User: The target is a MarR family transcriptional regulator from Rhodobacterales.

Target sequence: MTKHDFKASLGFQLTRATTIVQHAVDTALAPYDLTRISWIVLSAIRFDGKTSVTEVAKYVGMERTAVSRIISRLEQQHVLARGKCPSDGRASQLQVTDKGETLCQTVPEVIQSAMSPLLMDLSPNQVRELGQVLDRIQPGQTPSWPK

Starting binder: SSSELDLELNSKEDKIGYYTAMSAVEEFAASGEDNEAVLDNARFDLSFIKKISPSIYNKVIEFFESKGVSEESLFDDKFLVKALRALLEALDSQ

Predicted starting complex, target first:
Amino acid sequence: MTKHDFKASLGFQLTRATTIVQHAVDTALAPYDLTRISWIVLSAIRFDGKTSVTEVAKYVGMERTAVSRIISRLEQQHVLARGKCPSDGRASQLQVTDKGETLCQTVPEVIQSAMSPLLMDLSPNQVRELGQVLDRIQPGQTPSWPK
Amino acid sequence: SSSELDLELNSKEDKIGYYTAMSAVEEFAASGEDNEAVLDNARFDLSFIKKISPSIYNKVIEFFESKGVSEESLFDDKFLVKALRALLEALDSQ
Repeated sequence: MTKHDFKASLGFQLTRATTIVQHAVDTALAPYDLTRISWIVLSAIRFDGKTSVTEVAKYVGMERTAVSRIISRLEQQHVLARGKCPSDGRASQLQVTDKGETLCQTVPEVIQSAMSPLLMDLSPNQVRELGQVLDRIQPGQTPSWPK
Repeated sequence: SSSELDLELNSKEDKIGYYTAMSAVEEFAASGEDNEAVLDNARFDLSFIKKISPSIYNKVIEFFESKGVSEESLFDDKFLVKALRALLEALDSQ
């Protein structure tokens, strides 16, 4: 066991960087009536071929009921719709609407523009190396708590 | 009376505050109620909302107080969980 608390210091730095990035992304998405997670959900449907609540939840690693709420909100916003399957009147598929398609074509650049000022003092090589280092951080064994 | 949270989005800052609050409760719902990292992020989100939109922040805090959670108690995970659960329900009903 080390005598210094470098993990707490690294943990503080990662938490600080995460909150800075997340708030910049929320700021950039708010004019489009999107949250960080609703953008991830829309992206899974538009770019990764997911067409049901269950598929999206599994793909993004989130609780199914939480994903269902987000999809319902995106439907209320007319960003998503349910398509009908003529051969199976029960198997509706999530589809991106024209409004949702416009968002999917617009938002990636909006996010990139929000990120640029945050990364301004980093070279492209430093950003790439940071990503590589972060990818090497692995989950350890964690104790289960009683249920 | 209204236990509902009635947020008027009168400015860009209010809109940012609103969607940051939604992000916080969505992450809370997505990760399970016991996730310490998500609860800490929610505290950072509330601090950010306070800074960017005091109007939205004050309405959120008043709503928490109407549910028996004081602003001072939000350092306690049990009270924060109660607050976030109530907020999630309020925002879903809109």

Model: All structures and binding outcomes here are computed predictions, not experimental measurements.

User: What does Y19->H do in the binder's first helix?

Model: Predicted affinity falls. Y19 rests against the target's A30 and D33 and hydrogen-bonds to D33, whereas with histidine the binder cannot be placed reliably. The smaller ring may be unable to supply both the packing and the bond. The starting design remains the template, the best so far, on which each variant is built.

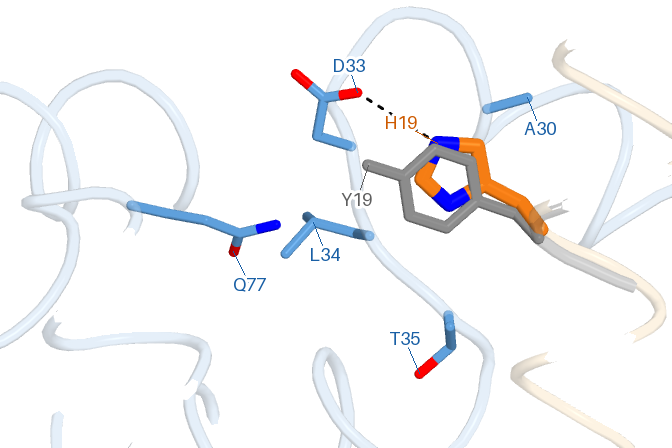
Y19->H near the target's A30 and D33, with the old side chain gray, the new one orange and target residues blue. Dashes in these pictures mark polar contacts in a single prediction; the text follows the consensus of the predictions, so the two can differ.

User: And K15->N, a turn earlier?

Model: This variant is predicted to bind more weakly. K15 lies against the target's A30 and forms a salt bridge with its D33. Asparagine is shorter and uncharged, so it cannot keep that bridge, which may be why the binding position becomes uncertain.

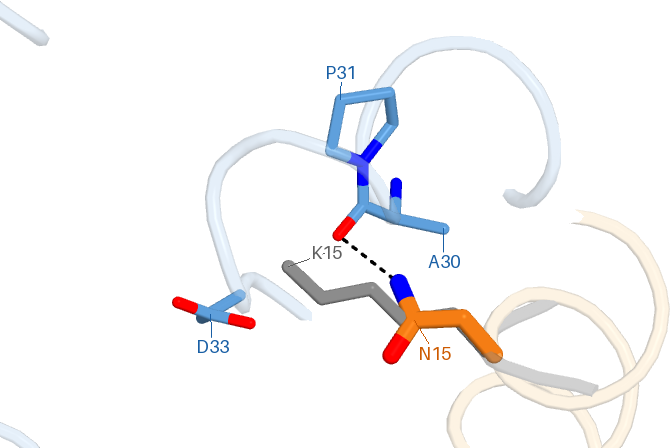
K15->N beside the target's A30, P31 and D33.

User: How does T20->H fare?

Model: Predicted affinity is essentially unchanged. T20, in helix 1, only grazes the target's D26, while histidine leans on H23 and D26 and hydrogen-bonds to T27. These added contacts, and small shifts elsewhere, bring no clear benefit, so the template keeps threonine.

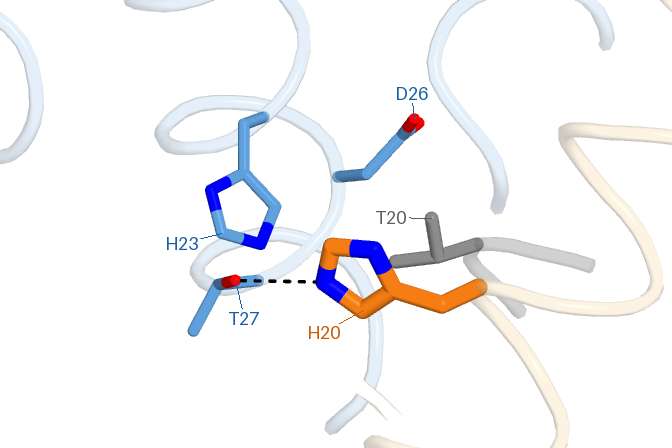
T20->H with the target's H23, D26 and T27.

User: What about F48->Q in helix 2?

Model: The calculation disfavors it. Both side chains touch the target's H23, but the binder's D45 loses its hydrogen bond to H23, and its A30 loses a backbone bond to the target's E63. Despite some new packing elsewhere, flexible, polar glutamine seems to seat the binder less well than an aromatic ring.

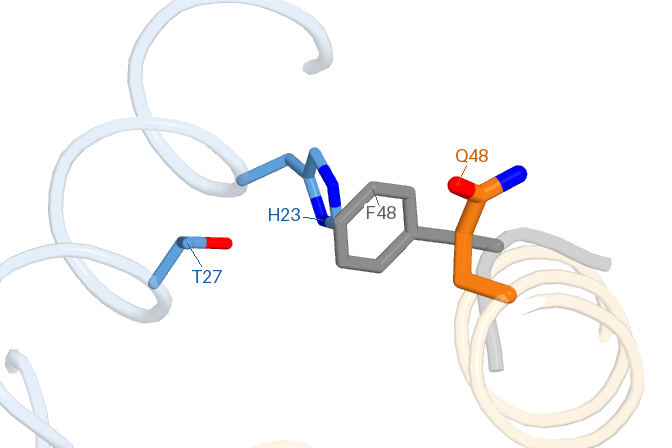
F48->Q near the target's H23 and T27.

User: Suppose A29->G, D45->N and F48->W are combined?

Model: The modelled interface deteriorates, and the binder sits differently. In helix 1, G29 loses alanine's light contact with the target's E63, A66 and R69. In helix 2, N45 merely brushes the target's Q22 instead of bonding to H23, and W48 finds no lasting partner. Losing both holds on H23 may matter, but the mutations cannot be judged separately.

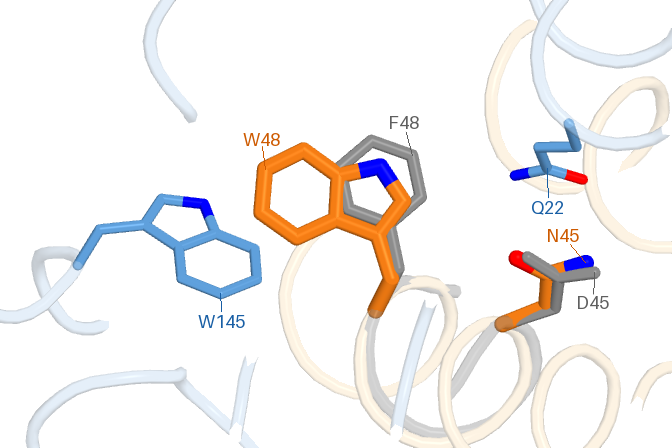
D45->N and F48->W with the target's Q22 and W145, the old binder superimposed on the new pose.

User: What comes of F44->L with L88->Q and L91->Y?

Model: The predicted effect is neutral, and the template stays. In helix 2, F44 packs against the target's T15 and T19, while leucine keeps only T19. In helix 5, position 88 skims the target's R69 with either side chain, and position 91 makes no persistent contact. These positions appear tolerant, though opposing effects could cancel.

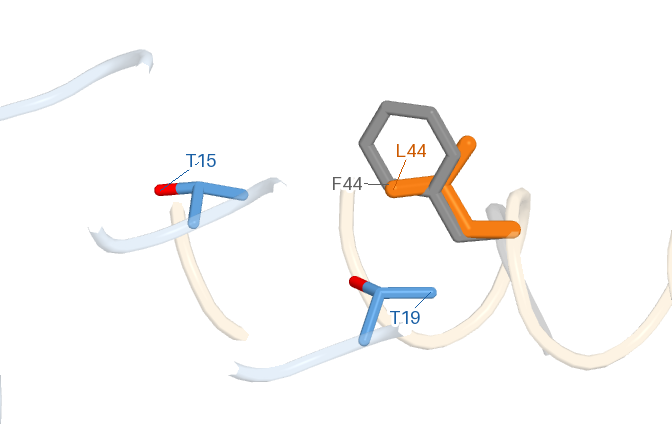
F44->L beside the target's T15 and T19.

User: And K12->E, I16->L and N41->D together?

Model: Predicted affinity falls sharply, and no dependable binding arrangement emerges. In the template, K12 in helix 1 has no regular partner, N41 in helix 2 grazes the target's T19 and Q22, and I16 nestles against its T27 and A30. Reshaping that nonpolar contact could be costly, but so could the added negative charge.

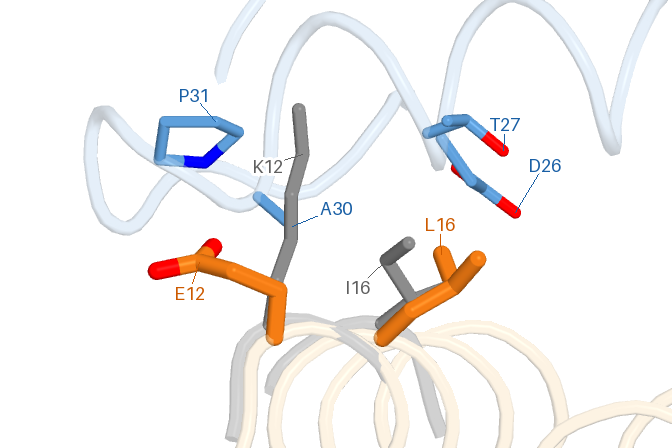
I16->L and K12->E near the target's D26, T27, A30 and P31.

User: What happens with Y19->K?

Model: It is strongly disfavored by the calculation, which cannot settle on a placement. Lysine could in principle pair with the target's D33, but it lacks tyrosine's broad face for covering the target's A30. Together with the histidine result, this suggests that the position needs a large ring.

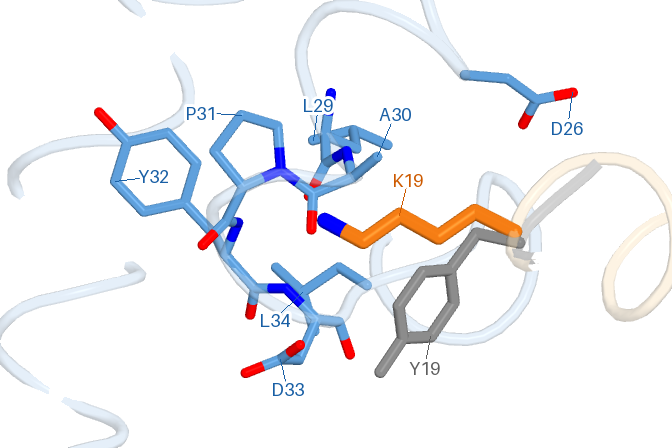
Y19->K overlaid on the template's pose, near the target's A30, D33 and L34.

User: How about F44->P on its own?

Model: This variant is predicted to bind more tightly, and it becomes the template. Phenylalanine's packing against the target's T15 and T19 gives way to glancing contact with T19 and H23, so the contacts do not explain the gain. Proline restricts the backbone and might adjust helix 2 favorably, but that is conjecture.

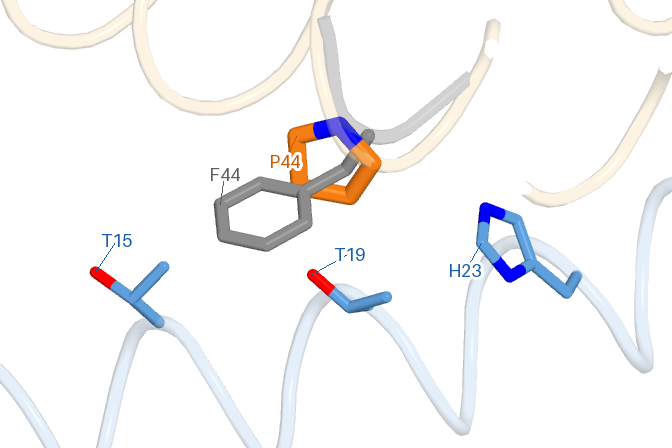
F44->P with the target's T15, T19 and H23.

User: What do M22->D, E27->N and N41->Y do to that template?

Model: The modelled interface deteriorates severely, leaving the binder's position unresolved. In helix 1, M22 lies along the target's R73, and E27 forms a salt bridge with R36 while touching I37. N41 only brushes the target's T15. The variant removes a nonpolar chain and a charge pair and adds bulk at the edge, and any of these could be responsible.

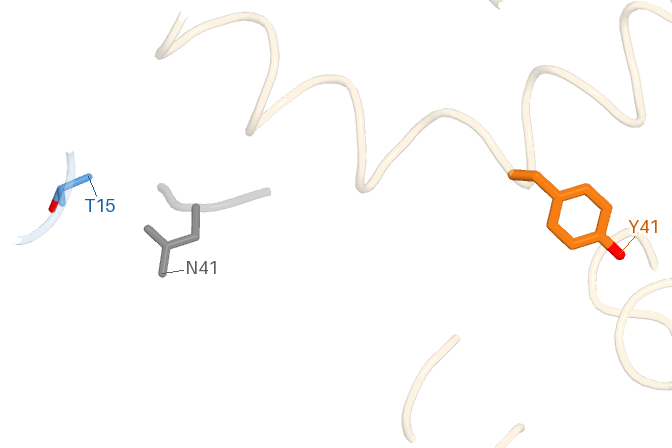
N41->Y overlaid on the template's pose, beside the target's T15.

User: And I16->H alone?

Model: The predicted effect is strongly negative. Isoleucine meets the target's T27 and A30, both of which offer methyl groups, while the histidine variant has no trustworthy placement. A flat, polar ring probably fits this patch poorly. The earlier variant containing leucine is also consistent with a need for isoleucine's particular shape.

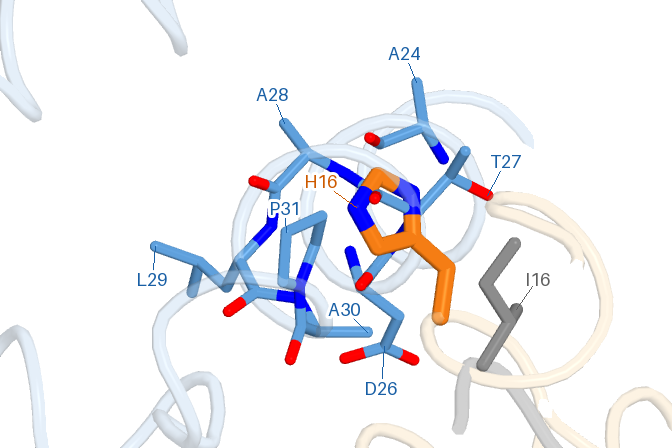
I16->H overlaid on the template's pose, near the target's T27 and A30.

User: What about the binder's own A30, with A30->I?

Model: Predicted affinity drops. This helix 1 alanine touches the target's M62, and its backbone hydrogen-bonds to the backbone of E63. Isoleucine keeps M62 and reaches I37, but the bond disappears. A larger side chain may prevent the two backbones from approaching closely.

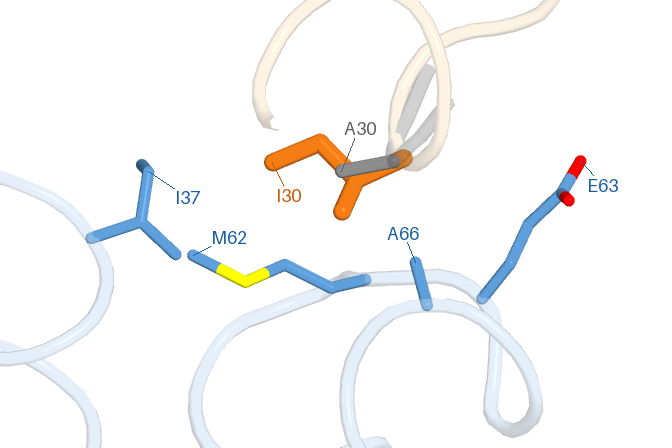
A30->I among the target's I37, M62, E63 and A66.

User: Does D92->T in helix 5 change anything?

Model: Predicted binding holds about level, so aspartate stays. D92 packs against the target's R69 and forms a salt bridge with it, whereas threonine hardly reaches it. The bridge seems dispensable, perhaps because water competes for charges near the end of the binder.

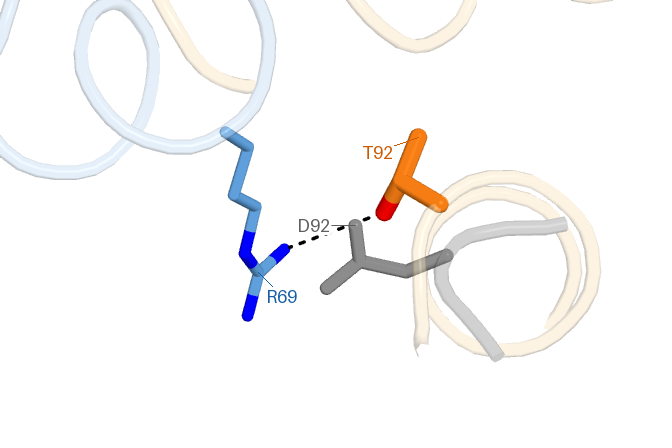
D92->T beside the target's R69.

User: How does K15->W turn out?

Model: It is predicted to bind much more weakly. Tryptophan gives up the salt bridge to the target's D33 and makes only faint contact with its A30. Asparagine and tryptophan differ greatly in size but both lack a charge, which points to the charge pair as lysine's main contribution.

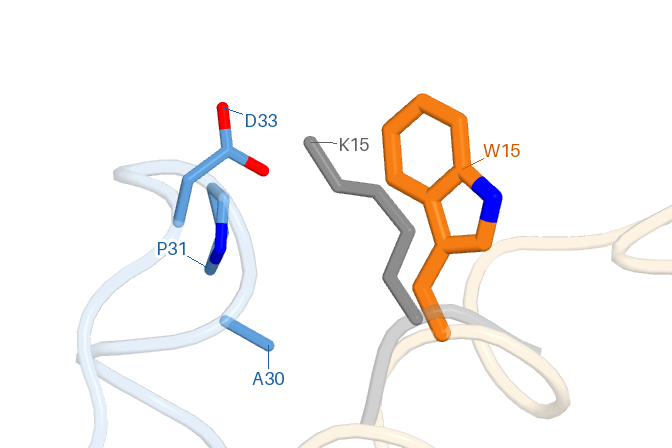
K15->W near the target's A30, P31 and D33.

User: What if T20->I, A30->D and P44->Y come together?

Model: The calculation disfavors them heavily. In this template T20 hydrogen-bonds to the target's D26, which isoleucine cannot do. The binder's D30 still touches M62 and bonds to the backbone of E63, but it brings a negative charge close to that glutamate. Y44, like proline, only skims the target's T19 and H23. No single mutation can be assigned the loss.

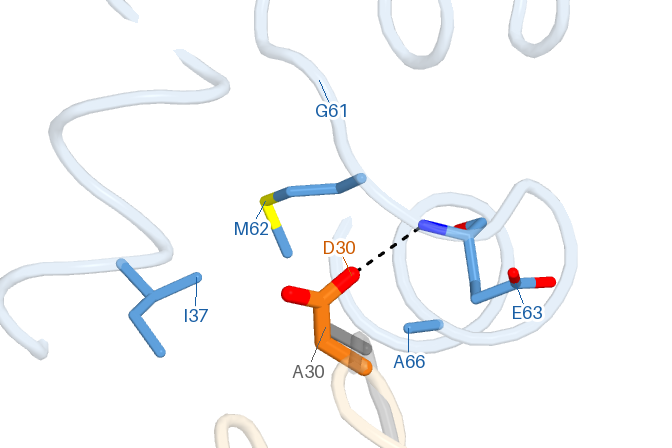
A30->D with the target's I37, M62 and E63.

User: And S23->R, in the middle of helix 1?

Model: Predicted affinity rises, and this variant is the new template. Serine hydrogen-bonds to the target's D26 and to the backbone of R36. Arginine trades these for a salt bridge with D26, a hydrogen bond to Q22, and packing against Q22 and T35. The binder's E26 also picks up the target's I37. Arginine's reach and positive charge probably suit this acidic, polar spot.

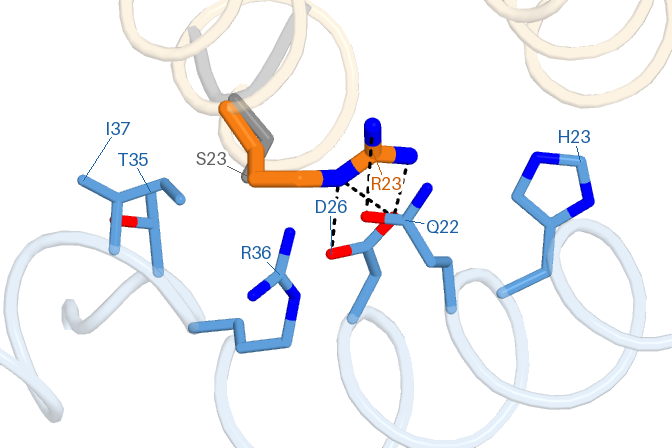
S23->R among the target's Q22, D26, T35 and R36.

User: What is the effect of Y19->W, E26->D and D77->V?

Model: The modelled interface improves, and all three mutations are carried forward. W19 preserves tyrosine's contacts with the target's A30 and D33, including the hydrogen bond, and extends to L34, T35 and R73. The binder's D26, like the glutamate it replaces, bonds to T35, touches I37 and I70, and pairs with R73. It loses packing against T35 but adds a salt bridge to R69. Position 77, in helix 5, has no stable target contact either way. The broader ring and extra bridge are plausible contributors, though neither is isolated.

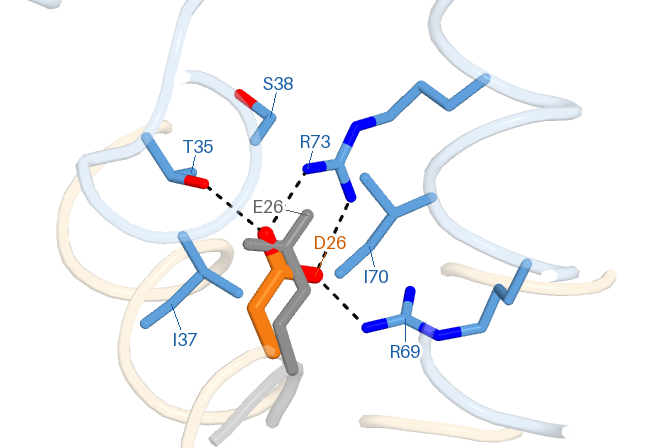
E26->D with the target's T35, I37, R69, I70 and R73.

User: How does A30->L fare on this template?

Model: Predicted affinity falls steeply. Like isoleucine, leucine touches the target's I37 and M62 but forfeits alanine's backbone bond to E63. Farther away, the binder's T20 loses its packing against the target's D26, so the extra bulk may be displacing helix 1.

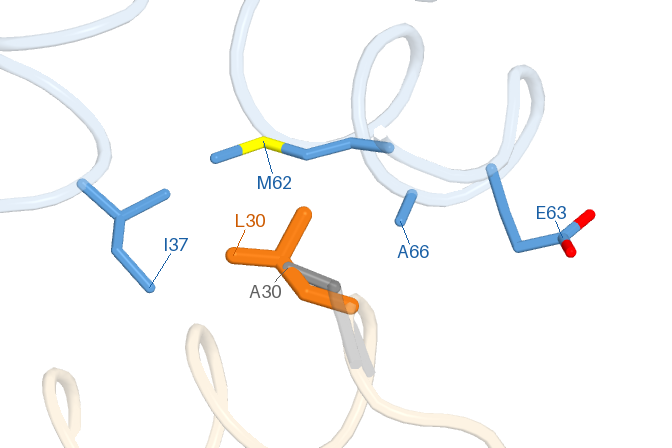
A30->L among the target's I37, M62, E63 and A66.

User: Which design is best overall?

Model: The template carrying Y19->W, S23->R, E26->D, F44->P and D77->V. It is predicted to bind far more tightly than the starting design, and its interface is modelled with confidence.

Final binder: SSSELDLELNSKEDKIGYWTAMRAVDEFAASGEDNEAVLDNARPDLSFIKKISPSIYNKVIEFFESKGVSEESLFDVKFLVKALRALLEALDSQ

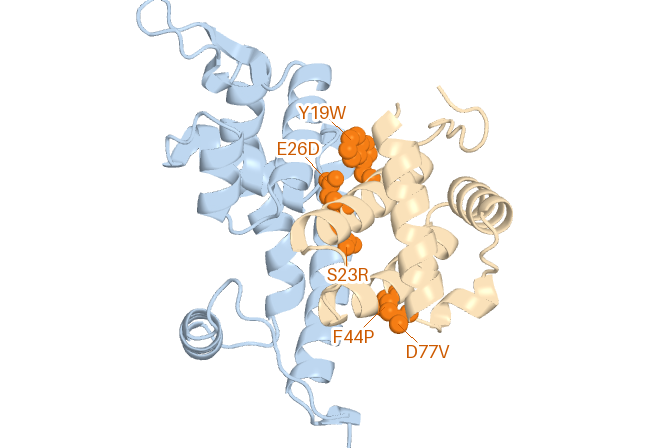
The final complex, with the target pale blue, the binder pale orange and side chains that differ from the start shown as orange spheres.

User: So what does this target want from a binder?

Model: The predictions favor an interface carried mainly by helix 1. At one end, the binder needs a positive K15 for the target's D33, a nonpolar I16 against T27 and A30, and a large aromatic hydrogen-bond donor at 19. In the middle, R23 pairs with the target's D26. The best design also has acidic residues at 26, facing the target's R69 and R73, and at 27, facing R36, though neither is varied alone. Position 30 is best left as alanine, close to the backbone of the target's E63.

In helix 2, the calculation favors proline at 44 and phenylalanine at 48, which joins D45 in holding the target's H23. The helix 5 contacts appear to matter less. Avoid removing the charge at 15, putting histidine at 16, replacing the large ring at 19, swapping F48 for glutamine, or enlarging position 30, where extra packing comes with weaker predicted binding.